# Nanobody mutants against an Mth938-like domain

The target was an Mth938-like domain-containing protein from Candidatus Trichorickettsia mobilis.

Target sequence: MDITPLLSRNLNSITGYSSNGIKINDKLINYDIILSPQNLLIWQNQSGIDDPGSYIQIIEEIENQAYNNIILIIGTGNRYIPNLQLVRALFKKHNLAPEIMSTSNACHTYNVLVTEGRVVYAMLVVQAEPSF

Starting nanobody, numbered sequentially: EVQLVESGGGLVQTGDSLRLSCAASGSTRPPSQMAWFRQAPGKQRELVARVDLGGSTGYADFAKVRFTISRDTAKQTVYLQMSSLRPEDTAVYYCAVVLGRNIYWGQGTQVTVSS

The two are predicted to dock like this:
């Protein structure tokens, strides 16, 4: 098997995270994303992270790819997430178990998993959500 | 369409109590936060109190002792119990909720506290 093409590809890595957004390779991103080593997608997250409907996009993406042993990470920004159990229940119906953490922690975890060669998807809240 | 209906305002005397209510409709899931704001004539709208879905609360300094926010998640309703009312509390009181990336506002209910 030829592994040289994998080394020649520009795999997505997270090089920074701050109040200004998330840095993917050398680009600054200030919108919510679904990130894998091979792909960067806009996360259509208008209904918010506590709505199970926000996660249909990633379930369809994962099912189209037919990967085994997928690691799913949800980075929630800096906030407590109400209704986590509803989101976990949705993923359980699809044989998925997300690791849910702050976006900062998700950035670190994603990079470690990419380095280990794992099949990882990260759904990252980057935009601030409304709060009072 | 998400709609908020406030009730419980009115004209009261200094020292009286009032309970404001706000019912949210048009969504099958609970707001992540519900809050009360107020706006006196000529002033900016200011937070009075907030409550999140987990029950954690926050209050403006002027409200900490005299006002209590609570919510009934099953009814999608938030309450503000106001005690020891003063003329300075005279304002339009607004309900606000966060659903996803959106903030929704009620039309407001007038509270007038006479001397």

All structures, and all verdicts on whether binding rose, fell or held, were computed rather than measured.

## 1. R50V and I103N

The binder's R50, in CDR2, lay against the target's terminal F132 and hydrogen-bonded to its backbone, while I103, in CDR3, touched target P130 and F132. Predicted binding after R50V and I103N was greatly reduced from the starting baseline. No reliable pose emerged. Both changes probably stripped support from F132, though their shares could not be separated.

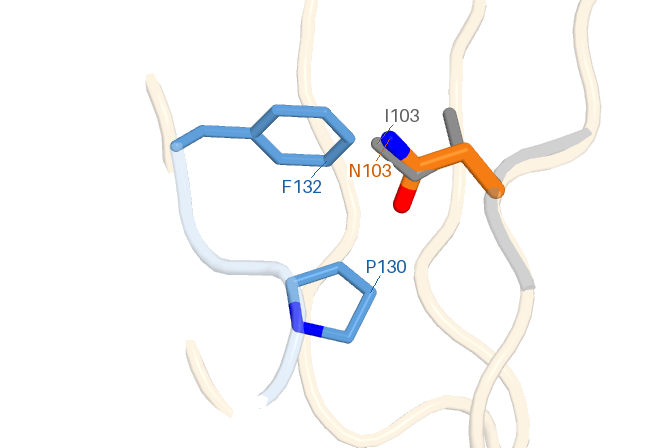
I103N overlaid on the earlier pose near target P130 and F132, with the old side chain gray, the new one orange and target residues blue. Each close-up shows one of several predicted models, with close polar atoms joined by dashes; some don't hold up in repeat predictions, and the text doesn't count them.

## 2. L53I and R101K

L53, in the binder's CDR2, rested on target P82. R101, in CDR3, formed a salt bridge with target D32, paired backbones with Q46 and touched Q127 and E129. Computationally, the mutant bound better and became the baseline. K101 kept the salt bridge and backbone pairing and hydrogen-bonded to the Q127 backbone, while I53 had no persistent contact. Lysine preserved the charge, but the contacts did not explain the gain.

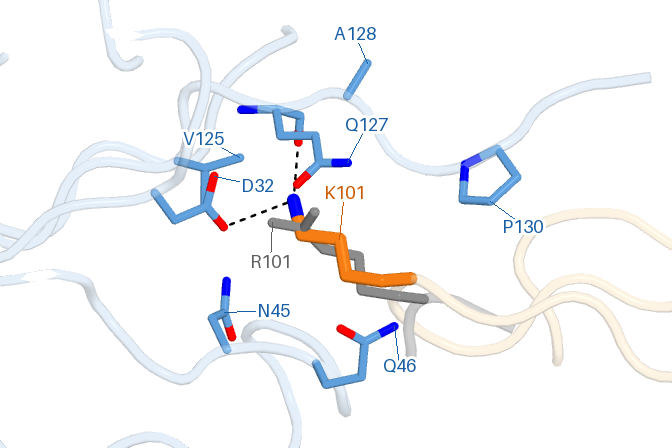
R101K with target D32, Q46 and Q127.

## 3. P31F and V98I

The binder's P31, in CDR1, had no lasting contact, whereas V98, in CDR3, sat against target P130 and F132. With both changed, predicted affinity fell below the baseline. I98 kept those neighbors and added S131, and F31 found no partner. Losing proline's rigidity may have loosened CDR1, but neither change was isolated.

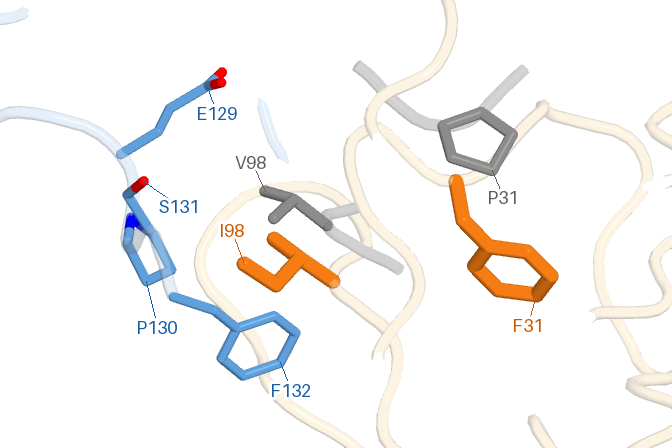
V98I and P31F with target E129, P130, S131 and F132.

## 4. S32R and G100S

The binder's S32, in CDR1, grazed target E129, and G100, in CDR3, brushed Q46 to G48, E129 and P130. Together the changes yielded a far looser binder in the prediction, with no dependable pose. Glycine may be needed where the loop passes so close to the target, or arginine may have fitted poorly at 32.

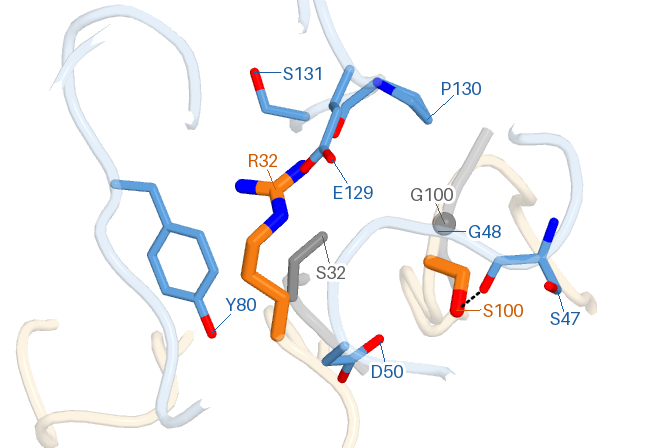
G100S and S32R with target S47, G48, D50, E129 and P130.

## 5. V98K and I103K

The binder's V98 and I103 both presented hydrophobic surface to target P130 and F132. With lysine at each, modelled recognition deteriorated sharply, and the binder could not be placed with confidence. Burying charges against proline and phenylalanine rings was the likely cost.

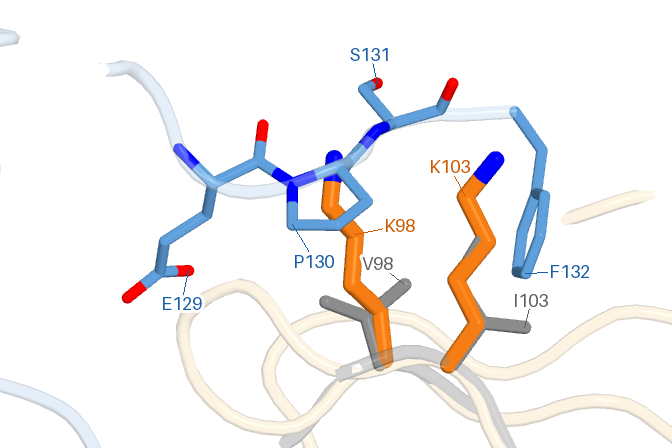
I103K and V98K overlaid on the earlier pose near target P130 and F132.

## 6. R29T and K101R

R29, in the binder's CDR1, formed a salt bridge with target D50, touched D51 and hydrogen-bonded to the S47 backbone. K101 held target D32 and Q46. With these changes, the predicted complex weakened. R101 kept both partners and bonded to the Q127 and A128 backbones, but T29 merely touched D50. Threonine, short and neutral, was therefore the likelier cause.

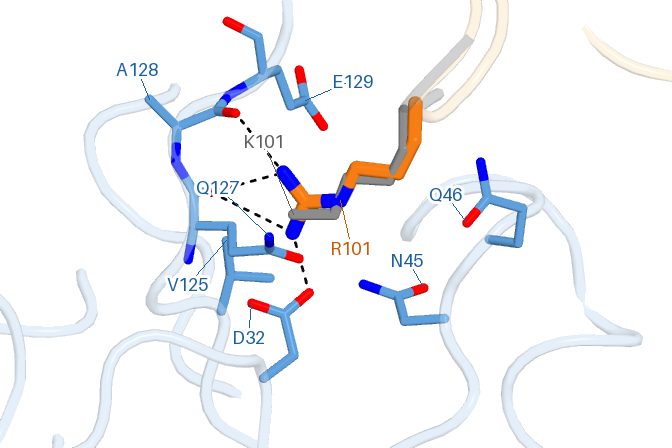
K101R with target D32, Q46, Q127 and A128.

## 7. Q33V and V98Y

Q33, in the binder's CDR1, hydrogen-bonded to target S131 and the F132 backbone, while V98 lay against P130 and F132. Predicted binding after both changes was much poorer, and no trustworthy pose remained. Valine cannot make glutamine's side-chain hydrogen bonds, and tyrosine may have crowded the target's tail.

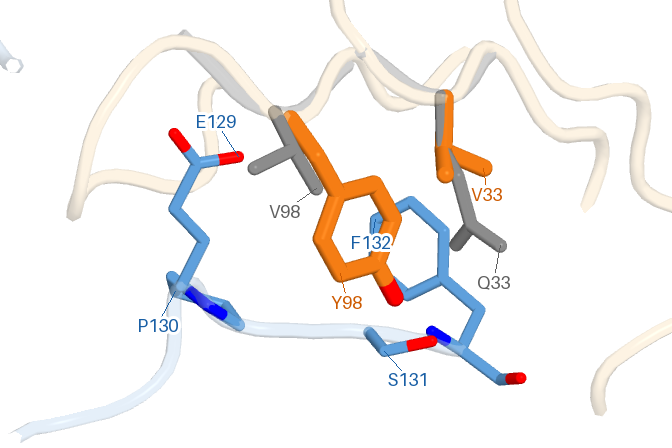
V98Y and Q33V overlaid on the earlier pose near target P130, S131 and F132.

## 8. N102H

N102, in the binder's CDR3, hydrogen-bonded to target Q46. Computationally, the histidine mutant compared unfavorably with the baseline. H102 only skimmed Q46 and P130, and the bond from binder Q33 to target S131 also disappeared. The ring apparently could not reproduce the small amide's geometry.

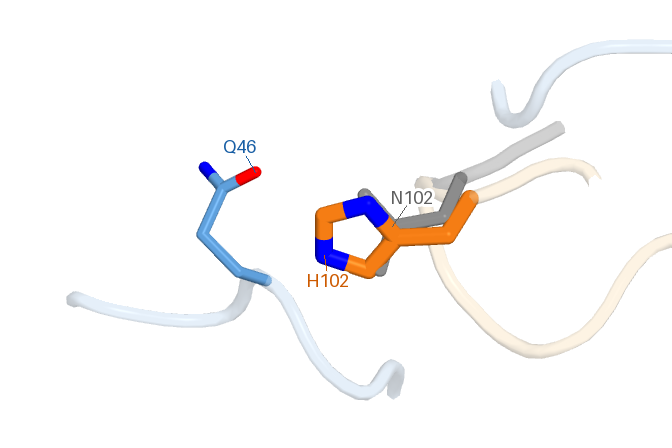
N102H with target Q46.

## 9. V97A

V97, in the binder's CDR3, made only glancing contact with target F132. With alanine there, predicted affinity was about the same, and the baseline stood. A97 was equally peripheral, suggesting that this side chain contributed little to the interface.

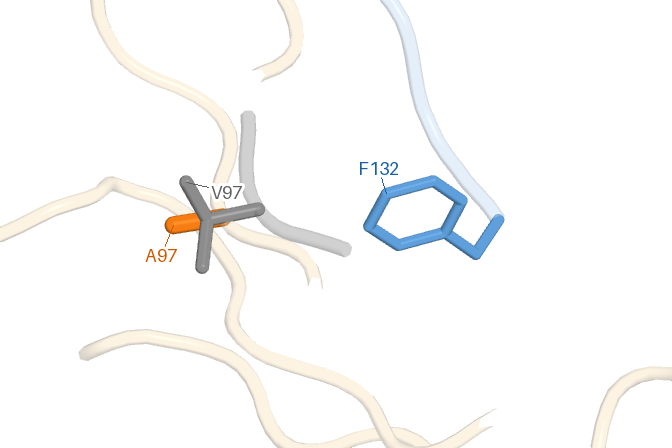
V97A with target F132.

## 10. R29L and V98K

The binder's R29 engaged target S47, D50 and D51, and V98 covered P130 and F132. These changes gave a much looser predicted binder with no settled pose. Each looked mismatched, putting leucine beside aspartates and lysine against nonpolar rings.

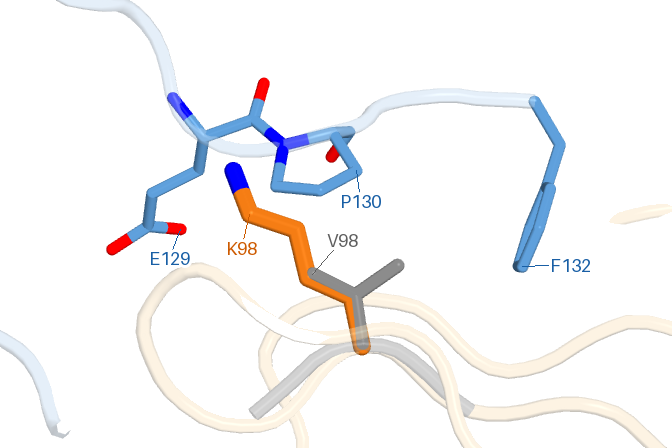
V98K overlaid on the earlier pose near target E129, P130 and F132.

## 11. R29I and V98R

These changes again replaced the binder's salt bridge to target D50 and its hydrophobic contact with P130 and F132. Computed recognition deteriorated severely, leaving no credible pose. Target E129 lay near position 98, but any attraction to arginine was apparently too little to offset the losses.

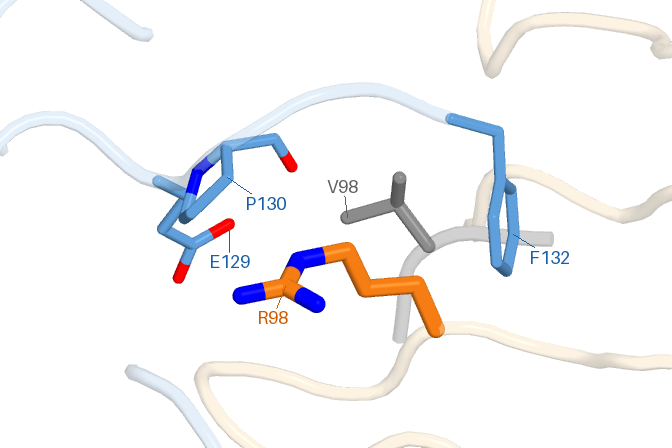
V98R with target E129, P130 and F132.

## 12. Q33R

The binder's Q33 both touched and hydrogen-bonded to target S131 and F132. Owing to this change, the modelled complex weakened. R33 retained the hydrogen bonds and F132 contact but no longer nestled against S131. That small difference hardly explained the loss, though extra length or charge may have mattered.

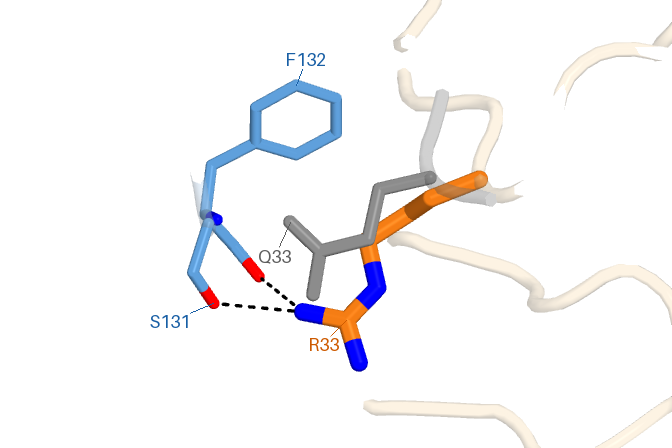
Q33R with target S131 and F132.

## 13. S32Y

The binder's S32 scarcely reached target E129. Predicted binding after S32Y improved, and this mutant became the baseline. Y32 hydrogen-bonded to target D50 and lay against D50, R79 and I81. Binder I53 now met target P82, while K101 gained contact with N45 and a further bond to Q46 but lost its bond to Q127. The ring probably filled space that serine left empty, with its hydroxyl reaching the aspartate.

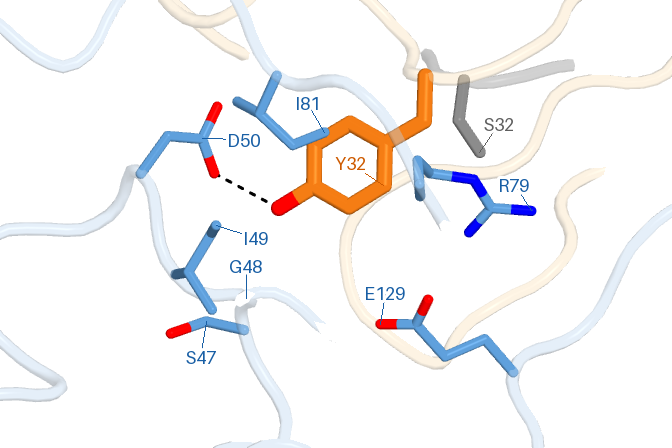
S32Y with target D50, R79 and I81.

## 14. Y32F and A35E

The binder's Y32 held target D50, R79 and I81, and A35, in CDR1, sat against F132. Computationally, this mutant bound far worse than the baseline and had no convincing pose. Phenylalanine lacked the hydroxyl for D50, while glutamate pushed bulk and charge toward F132. The latter alone might have sufficed, so the hydroxyl's value remained untested.

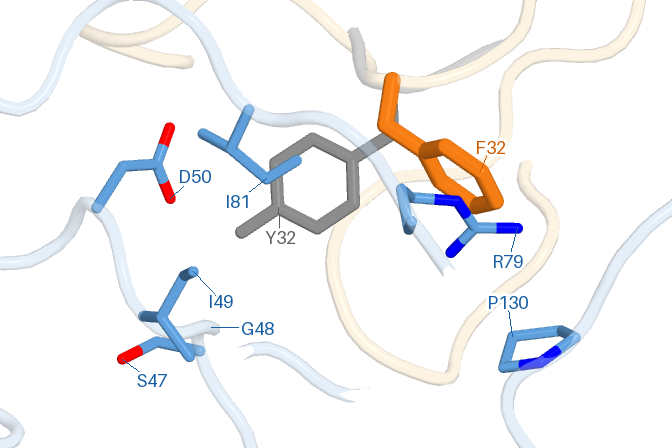
Y32F overlaid on the earlier pose near target D50, R79 and I81.

## 15. V98I and K101R

The binder's V98 touched target P130 and F132, while K101 engaged D32, N45 and Q46. With both changed, predicted affinity rose, giving a new baseline. I98 added S131. R101 kept D32 and Q46, gave up N45, touched P130 and hydrogen-bonded to the Q127 and A128 backbones. The larger side chains probably gripped the target's tail more fully, though neither could be credited alone.

Both had appeared in losing pairs, so either their partners, P31F and R29T, had done the harm, or Y32 had altered the context.

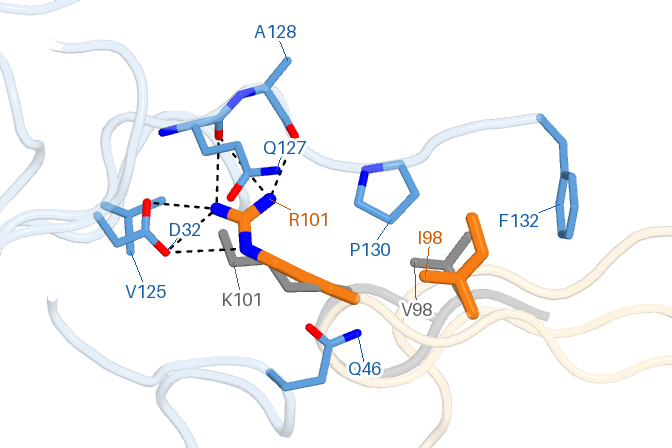
K101R and V98I with target D32, Q46, Q127, A128, P130 and F132.

## 16. R29I

The binder's R29 still bridged to target D50, touched D51 and bonded to the S47 backbone. R29I alone yielded a far looser predicted binder that could not be reliably placed. This isolated the position and suggested that the acidic loop needed arginine's charge and reach, consistent with the threonine and leucine mutants.

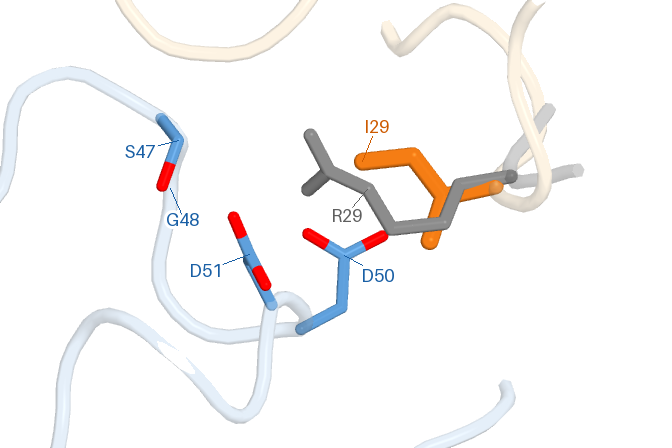
R29I overlaid on the earlier pose near target S47, D50 and D51.

## 17. Q33Y and G100N

The binder's Q33 bonded to target S131 and F132, while G100 passed lightly over Q46 to G48, R79 and P130. With both replaced, modelled recognition deteriorated greatly, and no firm pose survived. Either larger residue could have crowded the interface.

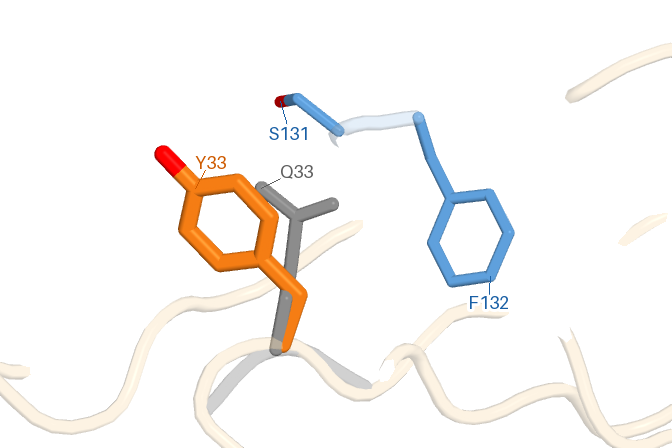
Q33Y overlaid on the earlier pose near target S131 and F132.

## What this target wants

The best design was mutant 15, carrying S32Y, L53I and V98I, with R101 restored. Its modelled interface was confident, and its predicted binding was far better than at the start.

Final sequence: EVQLVESGGGLVQTGDSLRLSCAASGSTRPPYQMAWFRQAPGKQRELVARVDIGGSTGYADFAKVRFTISRDTAKQTVYLQMSSLRPEDTAVYYCAVILGRNIYWGQGTQVTVSS

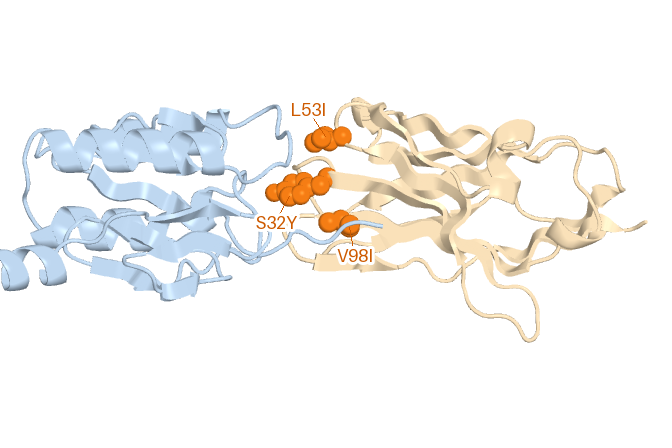
The final complex, with the target pale blue, the binder pale orange and side chains differing from the start as orange spheres.

The predictions favored enclosing the target's F132 with the binder's nonpolar A35, F37, A96, I98 and I103, while Q33 and R50 hydrogen-bonded to its backbone. At the target's D50 they favored a long cation at binder position 29 and tyrosine at 32, which also reached R79 and I81. Nearby, binder I53 rested on target Y80 and P82. Binder position 101 suited arginine or lysine facing target D32, and 102 suited asparagine facing Q46.

They argued against removing the binder's R29, replacing Q33 or putting histidine at 102. On evidence from paired changes only, they also disfavored enlarging G100, placing tyrosine at 98, and introducing charge around the target's F132 at binder positions 35, 98 or 103.